Client: My target is a bacterial MaoC-like domain-containing protein: MELNIGQCASISKTITGEDIERFAEVVEDRNPVHLDDQYAKQTIFKKRIAHGMLGAGLISAVIGTKLPGPGTIYLSQTLKFTAPVYIGDHITAEVTVKNIRKDKGIISLDTVVVNQDKKHVIQGEAVVMHR

The starting antibody Fv is: VH: QVQLVQSGAEVKKPGASVKVSCKASGYTFTSYAIHWVRQAPGQGLEWMGYINPRNGYTKYNEKFRGKATMTSDTSASTAYMELSSLRSDDTAVYYCARSSLWTGAFLYWGQGTTVTVSS VL: DIVMTQSPSTLSASVGDRVTITCKASQDVLFFLAWYQQKPGKAPKLLISDADSLQSGVPSRFSGSGSGTEFTLTISSLQPDDFATYFCQQHFRSHETFGQGTKLEIK

Predicted complex (target, then binder):
Amino acid sequence: MELNIGQCASISKTITGEDIERFAEVVEDRNPVHLDDQYAKQTIFKKRIAHGMLGAGLISAVIGTKLPGPGTIYLSQTLKFTAPVYIGDHITAEVTVKNIRKDKGIISLDTVVVNQDKKHVIQGEAVVMHR
Amino acid sequence: QVQLVQSGAEVKKPGASVKVSCKASGYTFTSYAIHWVRQAPGQGLEWMGYINPRNGYTKYNEKFRGKATMTSDTSASTAYMELSSLRSDDTAVYYCARSSLWTGAFLYWGQGTTVTVSS
Amino acid sequence: DIVMTQSPSTLSASVGDRVTITCKASQDVLFFLAWYQQKPGKAPKLLISDADSLQSGVPSRFSGSGSGTEFTLTISSLQPDDFATYFCQQHFRSHETFGQGTKLEIK
Repeated sequence: MELNIGQCASISKTITGEDIERFAEVVEDRNPVHLDDQYAKQTIFKKRIAHGMLGAGLISAVIGTKLPGPGTIYLSQTLKFTAPVYIGDHITAEVTVKNIRKDKGIISLDTVVVNQDKKHVIQGEAVVMHR
Repeated sequence: QVQLVQSGAEVKKPGASVKVSCKASGYTFTSYAIHWVRQAPGQGLEWMGYINPRNGYTKYNEKFRGKATMTSDTSASTAYMELSSLRSDDTAVYYCARSSLWTGAFLYWGQGTTVTVSS
Repeated sequence: DIVMTQSPSTLSASVGDRVTITCKASQDVLFFLAWYQQKPGKAPKLLISDADSLQSGVPSRFSGSGSGTEFTLTISSLQPDDFATYFCQQHFRSHETFGQGTKLEIK
């Protein structure tokens, strides 16, 4: 595998109510802001929002399947949640190679998620091992 | 082969603005972010932020948010950094810089642009 | 923000001396630490990246070591061309930060 600084890959997904319900079931995060329309209506968001960690899962998908891809061991991830994700939003996770320590197989990555309006919804950095 | 060539020195009055350019050659401009680094007279180096020409994304050192605006023009292979509402403490040399293919450290530097703000 | 602290701030030495400059990070930066040389009126020049990787064209008397939070730059036998200011820089986190610099002067 040959990696270069600045190399990137991405995955896009439109978030559905079903996605949110399945994620809540799998990870047991049943906060009503994600699942209950009446509850969410009373919040500053005014409607149901996706779990921030659901959007972050797309970063993991890029890393594990595309860049660096299969054989990657996830070591660390920082995350800032900078905007909500609503049902129907089209989000794109993008991973960019920032640093490579080839003799140790260590790679640092800039990781972001943006919505259909190019607004950042997640910003973060990952460290992975790949050999 | 990789070159970053910056615009010339500027002398400005307080309250004015200045736009520094950094013309890239010898590589695919959209493949690398352009970073901006400031050095006040007799001082150390201070990272200001970057622009990624591929998608227009920027990241700023919070100290310079609102002061600096970073843009790029892919058709001209040129990055820009604009400083607004200039003050005397904005007097500095401003560098553009880029990583190499194999390290995130800054291998390539522009020659620097001196901006002098005086009454 | 990761604060980079260099020591000493100024170092006086003679040609032929072995010189060591230290850089400490306030947080773990793994191996992603660079050293630059800067002469008056010139842009910084990359000497070492990734803690210990000597840049092509840089004399072998320069070496770097360290990981995590503590790093050193060593010049094994100081030459006249080596009198300059030296900066460390972490290139791990996106808010990149430089040390305050070490001015290496002729004794």

How does it sit?

Consultant: All structures and binding effects here are computed predictions, not measurements. Numbering is sequential along each chain; binder residues carry VH or VL, and the others are the target's.

VH Arg54 and VH Asn55 engage Glu94, VH Tyr57 covers Val112, Val114 and His120, and VH Leu101 pairs backbones with Ile5. VL Phe31 and VL Phe32 lie against Arg101, and VL Phe92 against Ser108 and Val127. Salt bridges join VL Asp52 to Arg101, VL Arg93 to Glu125 and VL Glu96 to Lys98. This design is our initial reference.

Client: What does the first trial, VH Y32W/Y57K, do?

Consultant: It is predicted to bind more weakly. VH Trp32 gains packing against Ile5, but VH Lys57 only grazes the patch the tyrosine covered. Losing that cover without a compensating bond may be the cost.

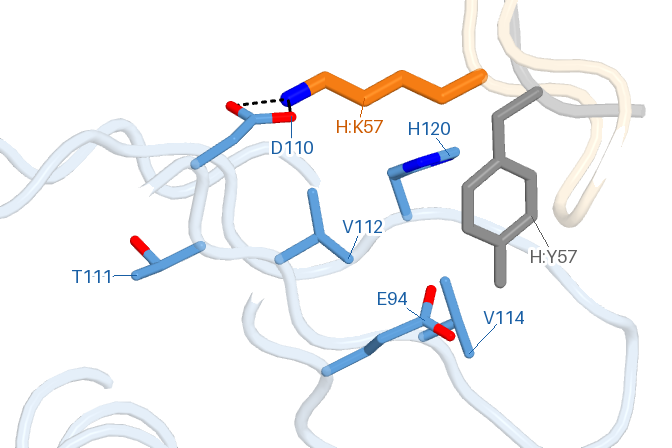
VH Y57K near Val112, Val114 and His120, with the old side chain gray, the new orange and target residues blue. In every panel, a dashed line is a polar contact in that particular model; a bond that most other predictions lack is treated as absent in the text.

Client: And VL F32L/D52A?

Consultant: It is predicted to bind far worse, with no reliable placement. The replacements remove a ring and a charge that both meet Arg101, so either could be responsible.

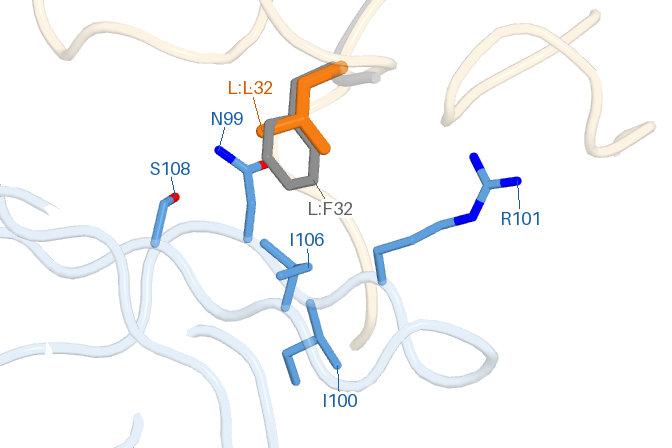
VL F32L laid onto the earlier pose, near Asn99 and Arg101.

Client: What about VL D52S/R93Y?

Consultant: The predicted effect is strongly negative. The new contacts are uncertain, but neutral side chains cannot keep the salt bridges to Arg101 and Glu125, a plausible cause.

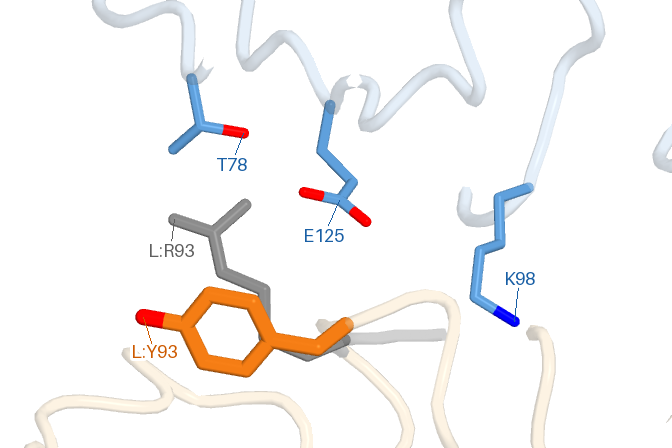
VL R93Y beside Thr78, Lys98 and Glu125.

Client: How does VH N52K/W102Y fare?

Consultant: It is predicted to bind more tightly and becomes the reference. In CDR-H2, VH Asn52 had no stable partner; the longer, positive lysine bridges Glu94 and Asp110 and hydrogen-bonds to Thr96. VH Tyr102 stays marginal, like the tryptophan, so the lysine probably drives the gain, though it is not tested alone. VL Arg93 loses its salt bridge meanwhile.

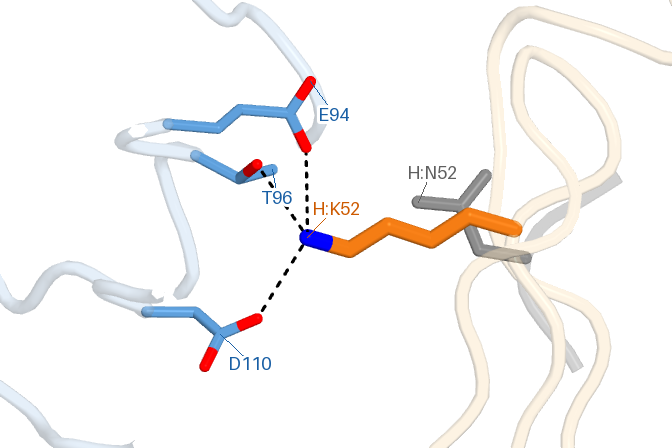
VH N52K with Glu94, Thr96 and Asp110.

Client: What happens with VL R93S/E96Q?

Consultant: It is predicted to bind much more weakly, and its position is unresolved. In CDR-L3, serine offers less surface to Glu125, and glutamine lacks the charge that paired with Lys98. Both losses may matter.

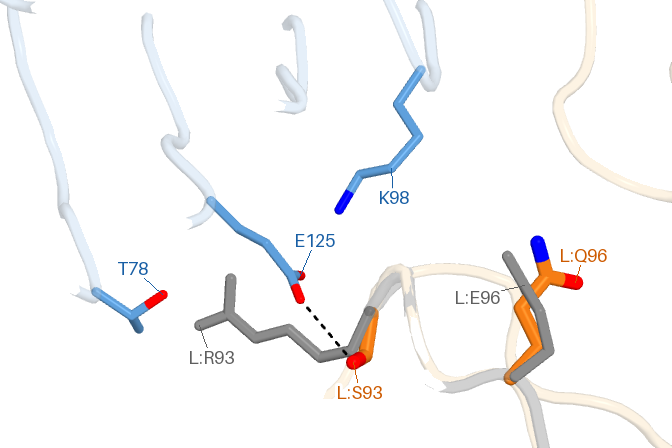
VL R93S/E96Q near Lys98 and Glu125.

Client: And VH Y50H/Y57M/K59T/G104Q?

Consultant: The predicted effect is strongly negative, leaving no trustworthy pose. In the reference, VH Tyr50 hydrogen-bonds to Asp110, VH Tyr57 covers the valines, VH Lys59 skims Glu125, and VH Gly104 lies near Lys98 and Asn99. Glutamine might crowd that last spot, but the causes cannot be separated.

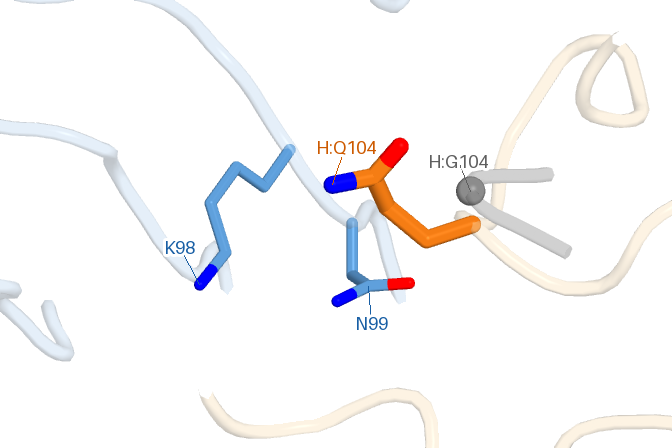
VH G104Q beside Lys98 and Asn99.

Client: What of VH Y50R/T103L?

Consultant: It is predicted to bind far worse and cannot be placed with confidence. The hydroxyl that bonded to Asp110 goes, while leucine adds bulk where VH Thr103 brushed Ile5. Either might disturb the fit.

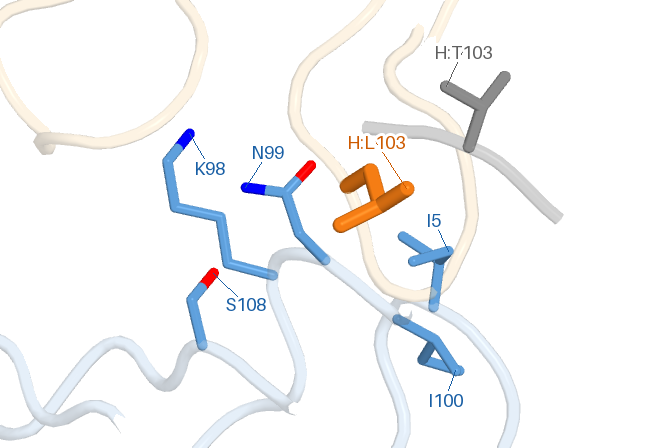
VH T103L laid onto the earlier pose, near Ile5, Asn99 and Ile100.

Client: How about VH Y32L with VL F32W?

Consultant: This pair is predicted to bind better and is carried forward. VH Leu32 settles against Ile5, which the tyrosine hardly reached. The larger ring of VL Trp32 keeps Asn99 and Arg101 and adds Ile100. Closer nonpolar packing at either site may explain the gain, although VH Leu101 loses its packing against Asn4.

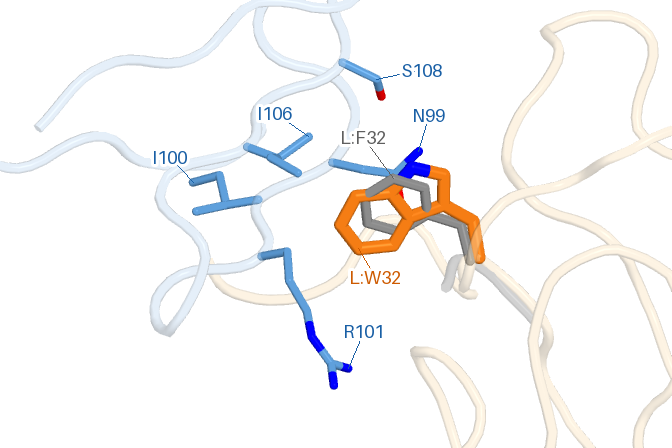
VL F32W with Asn99, Ile100 and Arg101.

Client: And VH N55Y/S100L?

Consultant: It is predicted to bind far more weakly, with no dependable geometry. VH Asn55 hydrogen-bonded to Glu94 and VH Ser100 lightly touched Ile5; the larger replacements may not fit there.

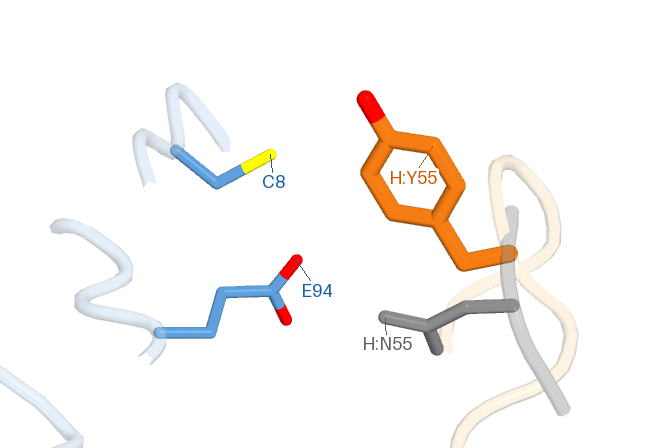
VH N55Y near Cys8 and Glu94.

Client: What does VH S31T/S99G with VL F31Y/R93P do?

Consultant: The predicted effect is strongly negative. VL Tyr31 loses the phenylalanine's contact with Ile106, and VL Pro93 scarcely reaches Glu125, where arginine packed. VH Thr31 still brushes Gly6, while VH Gly99 gives up a faint contact with Ile5. Proline and glycine might also alter the loops, since these modest losses hardly explain so large a drop.

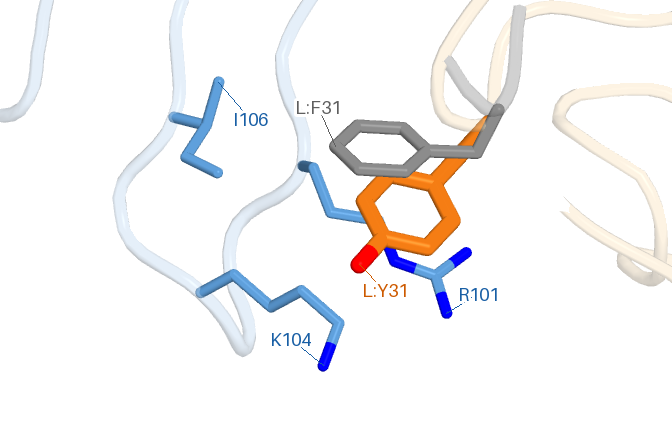
VL F31Y beside Arg101, Lys104 and Ile106.

Client: And the trial with VH S31R/L101G?

Consultant: It is predicted to bind about equally well, so the reference stays. VH Arg31 gains a hydrogen bond to the Ile5 backbone, where serine only grazed Gly6. VH Gly101 keeps the backbone pairing with Ile5, suggesting that the leucine side chain is dispensable.

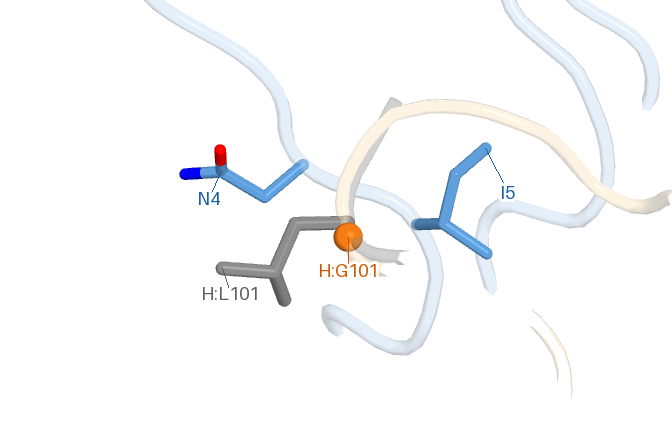
VH L101G with Asn4 and Ile5.

Client: What about VH Y57R/S100G/L101D with VL Q55E?

Consultant: It is predicted to bind more tightly and becomes the reference. VH Arg57 gives up the valines but keeps His120 and forms a salt bridge with Glu94, compensation the earlier lysine lacked. VH Gly100 and VH Asp101 preserve the existing contacts with Ile5, and VL position 55 still has no steady partner. Elsewhere, VL Arg93 regains its bridge to Glu125 and VH Tyr50 loses its bond to Asp110. The new arginine is a plausible contributor, but no replacement is isolated.

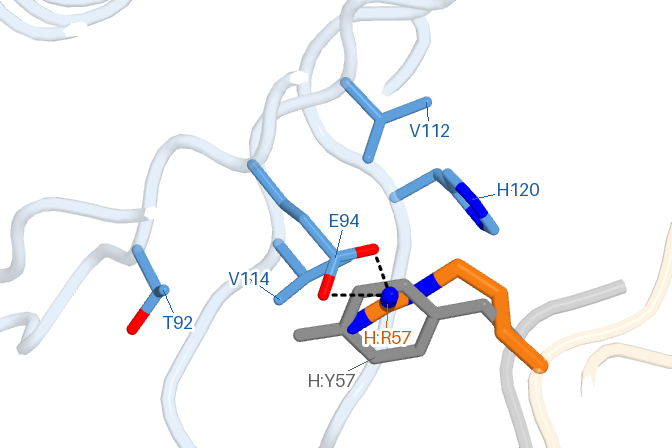
VH Y57R among Glu94, Val112, Val114 and His120.

Client: How does VL F31N/F92K fare?

Consultant: It is predicted to bind worse. VL Asn31 keeps Arg101 but loses Lys104 and Ile106, and VL Lys92 only skims Ser108 and Val127. Hydrogen bonds appear elsewhere, but other contacts go, including the backbone pairing with Ile5. Flat rings seem to cover this surface better than these polar side chains.

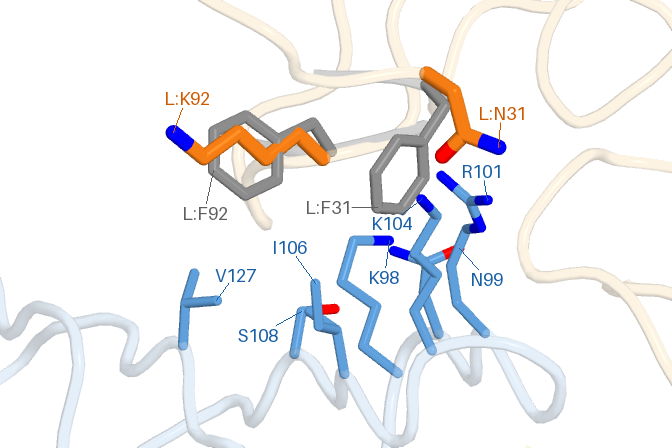
VL F31N/F92K near Arg101, Ile106, Ser108 and Val127.

Client: And VL R93K/E96R?

Consultant: The predicted effect is negative. VL Lys93 touches Glu125 without the arginine's salt bridge, and VL Ser94 loses a hydrogen bond there. VL Arg96 finds no stable partner, plausibly because Lys98 repels it. A new backbone hydrogen bond between VL Phe92 and Lys98 apparently does not compensate.

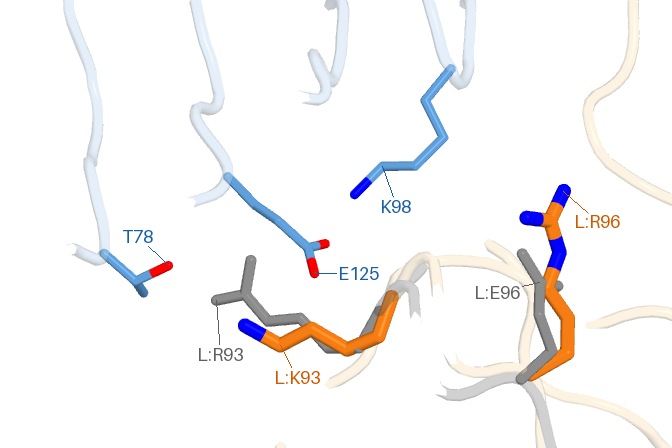
VL R93K/E96R beside Lys98 and Glu125.

Client: What happens with VH G100V and VL D50Q?

Consultant: The variant is predicted to bind much worse, and its placement is unclear. Valine may restrict CDR-H3 near Ile5, or glutamine may upset the backbone hydrogen bond between VL Asp50 and Arg101; the contacts cannot settle it.

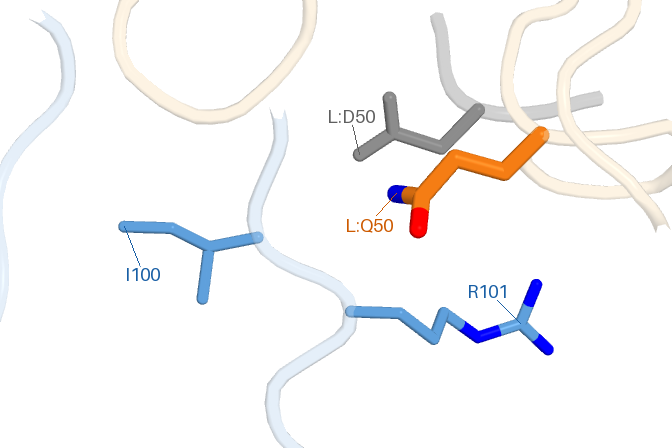
VL D50Q near Ile100 and Arg101.

Client: Which design comes out best overall?

Consultant: The one with VH Y32L/N52K/Y57R/S100G/L101D/W102Y and VL F32W/Q55E. It is predicted to bind far better than the start, with a confidently modelled interface.

Its sequence is: VH: QVQLVQSGAEVKKPGASVKVSCKASGYTFTSLAIHWVRQAPGQGLEWMGYIKPRNGRTKYNEKFRGKATMTSDTSASTAYMELSSLRSDDTAVYYCARSGDYTGAFLYWGQGTTVTVSS VL: DIVMTQSPSTLSASVGDRVTITCKASQDVLFWLAWYQQKPGKAPKLLISDADSLESGVPSRFSGSGSGTEFTLTISSLQPDDFATYFCQQHFRSHETFGQGTKLEIK

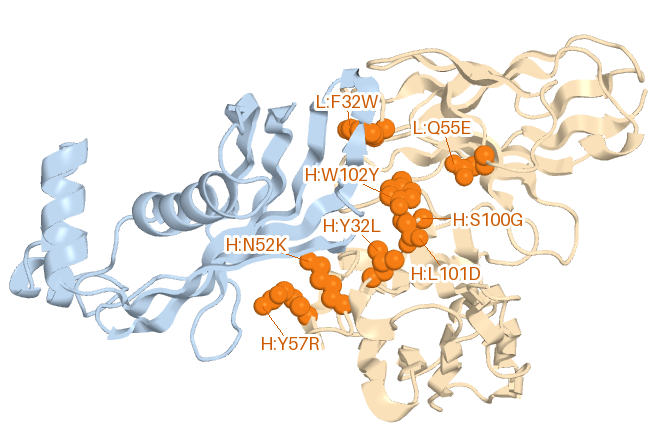
The whole final complex, with the target pale blue, the binder pale orange and side chains that differ from the start as orange spheres.

Client: So what does this target want from a binder?

Consultant: The predictions favor matched charges: long positive side chains at VH 52 and VH 57 for the acidic patch around Glu94, arginine at VL 93 for Glu125, and acids at VL 52 and VL 96 for Arg101 and Lys98.

They also favor aromatic rings at VL 31, VL 32 and VL 92, across the surface formed by Ile100, Arg101, Ile106 and Val127, and leucine at VH 32 against Ile5. VH 101 works through its backbone and appears to accept varied side chains.

They disfavor neutralizing or reversing the VL charges, removing those rings, and adding bulk at VH 55, VH 100, VH 103 or VH 104. Because the replacements all come in groups, each single-position preference remains an inference.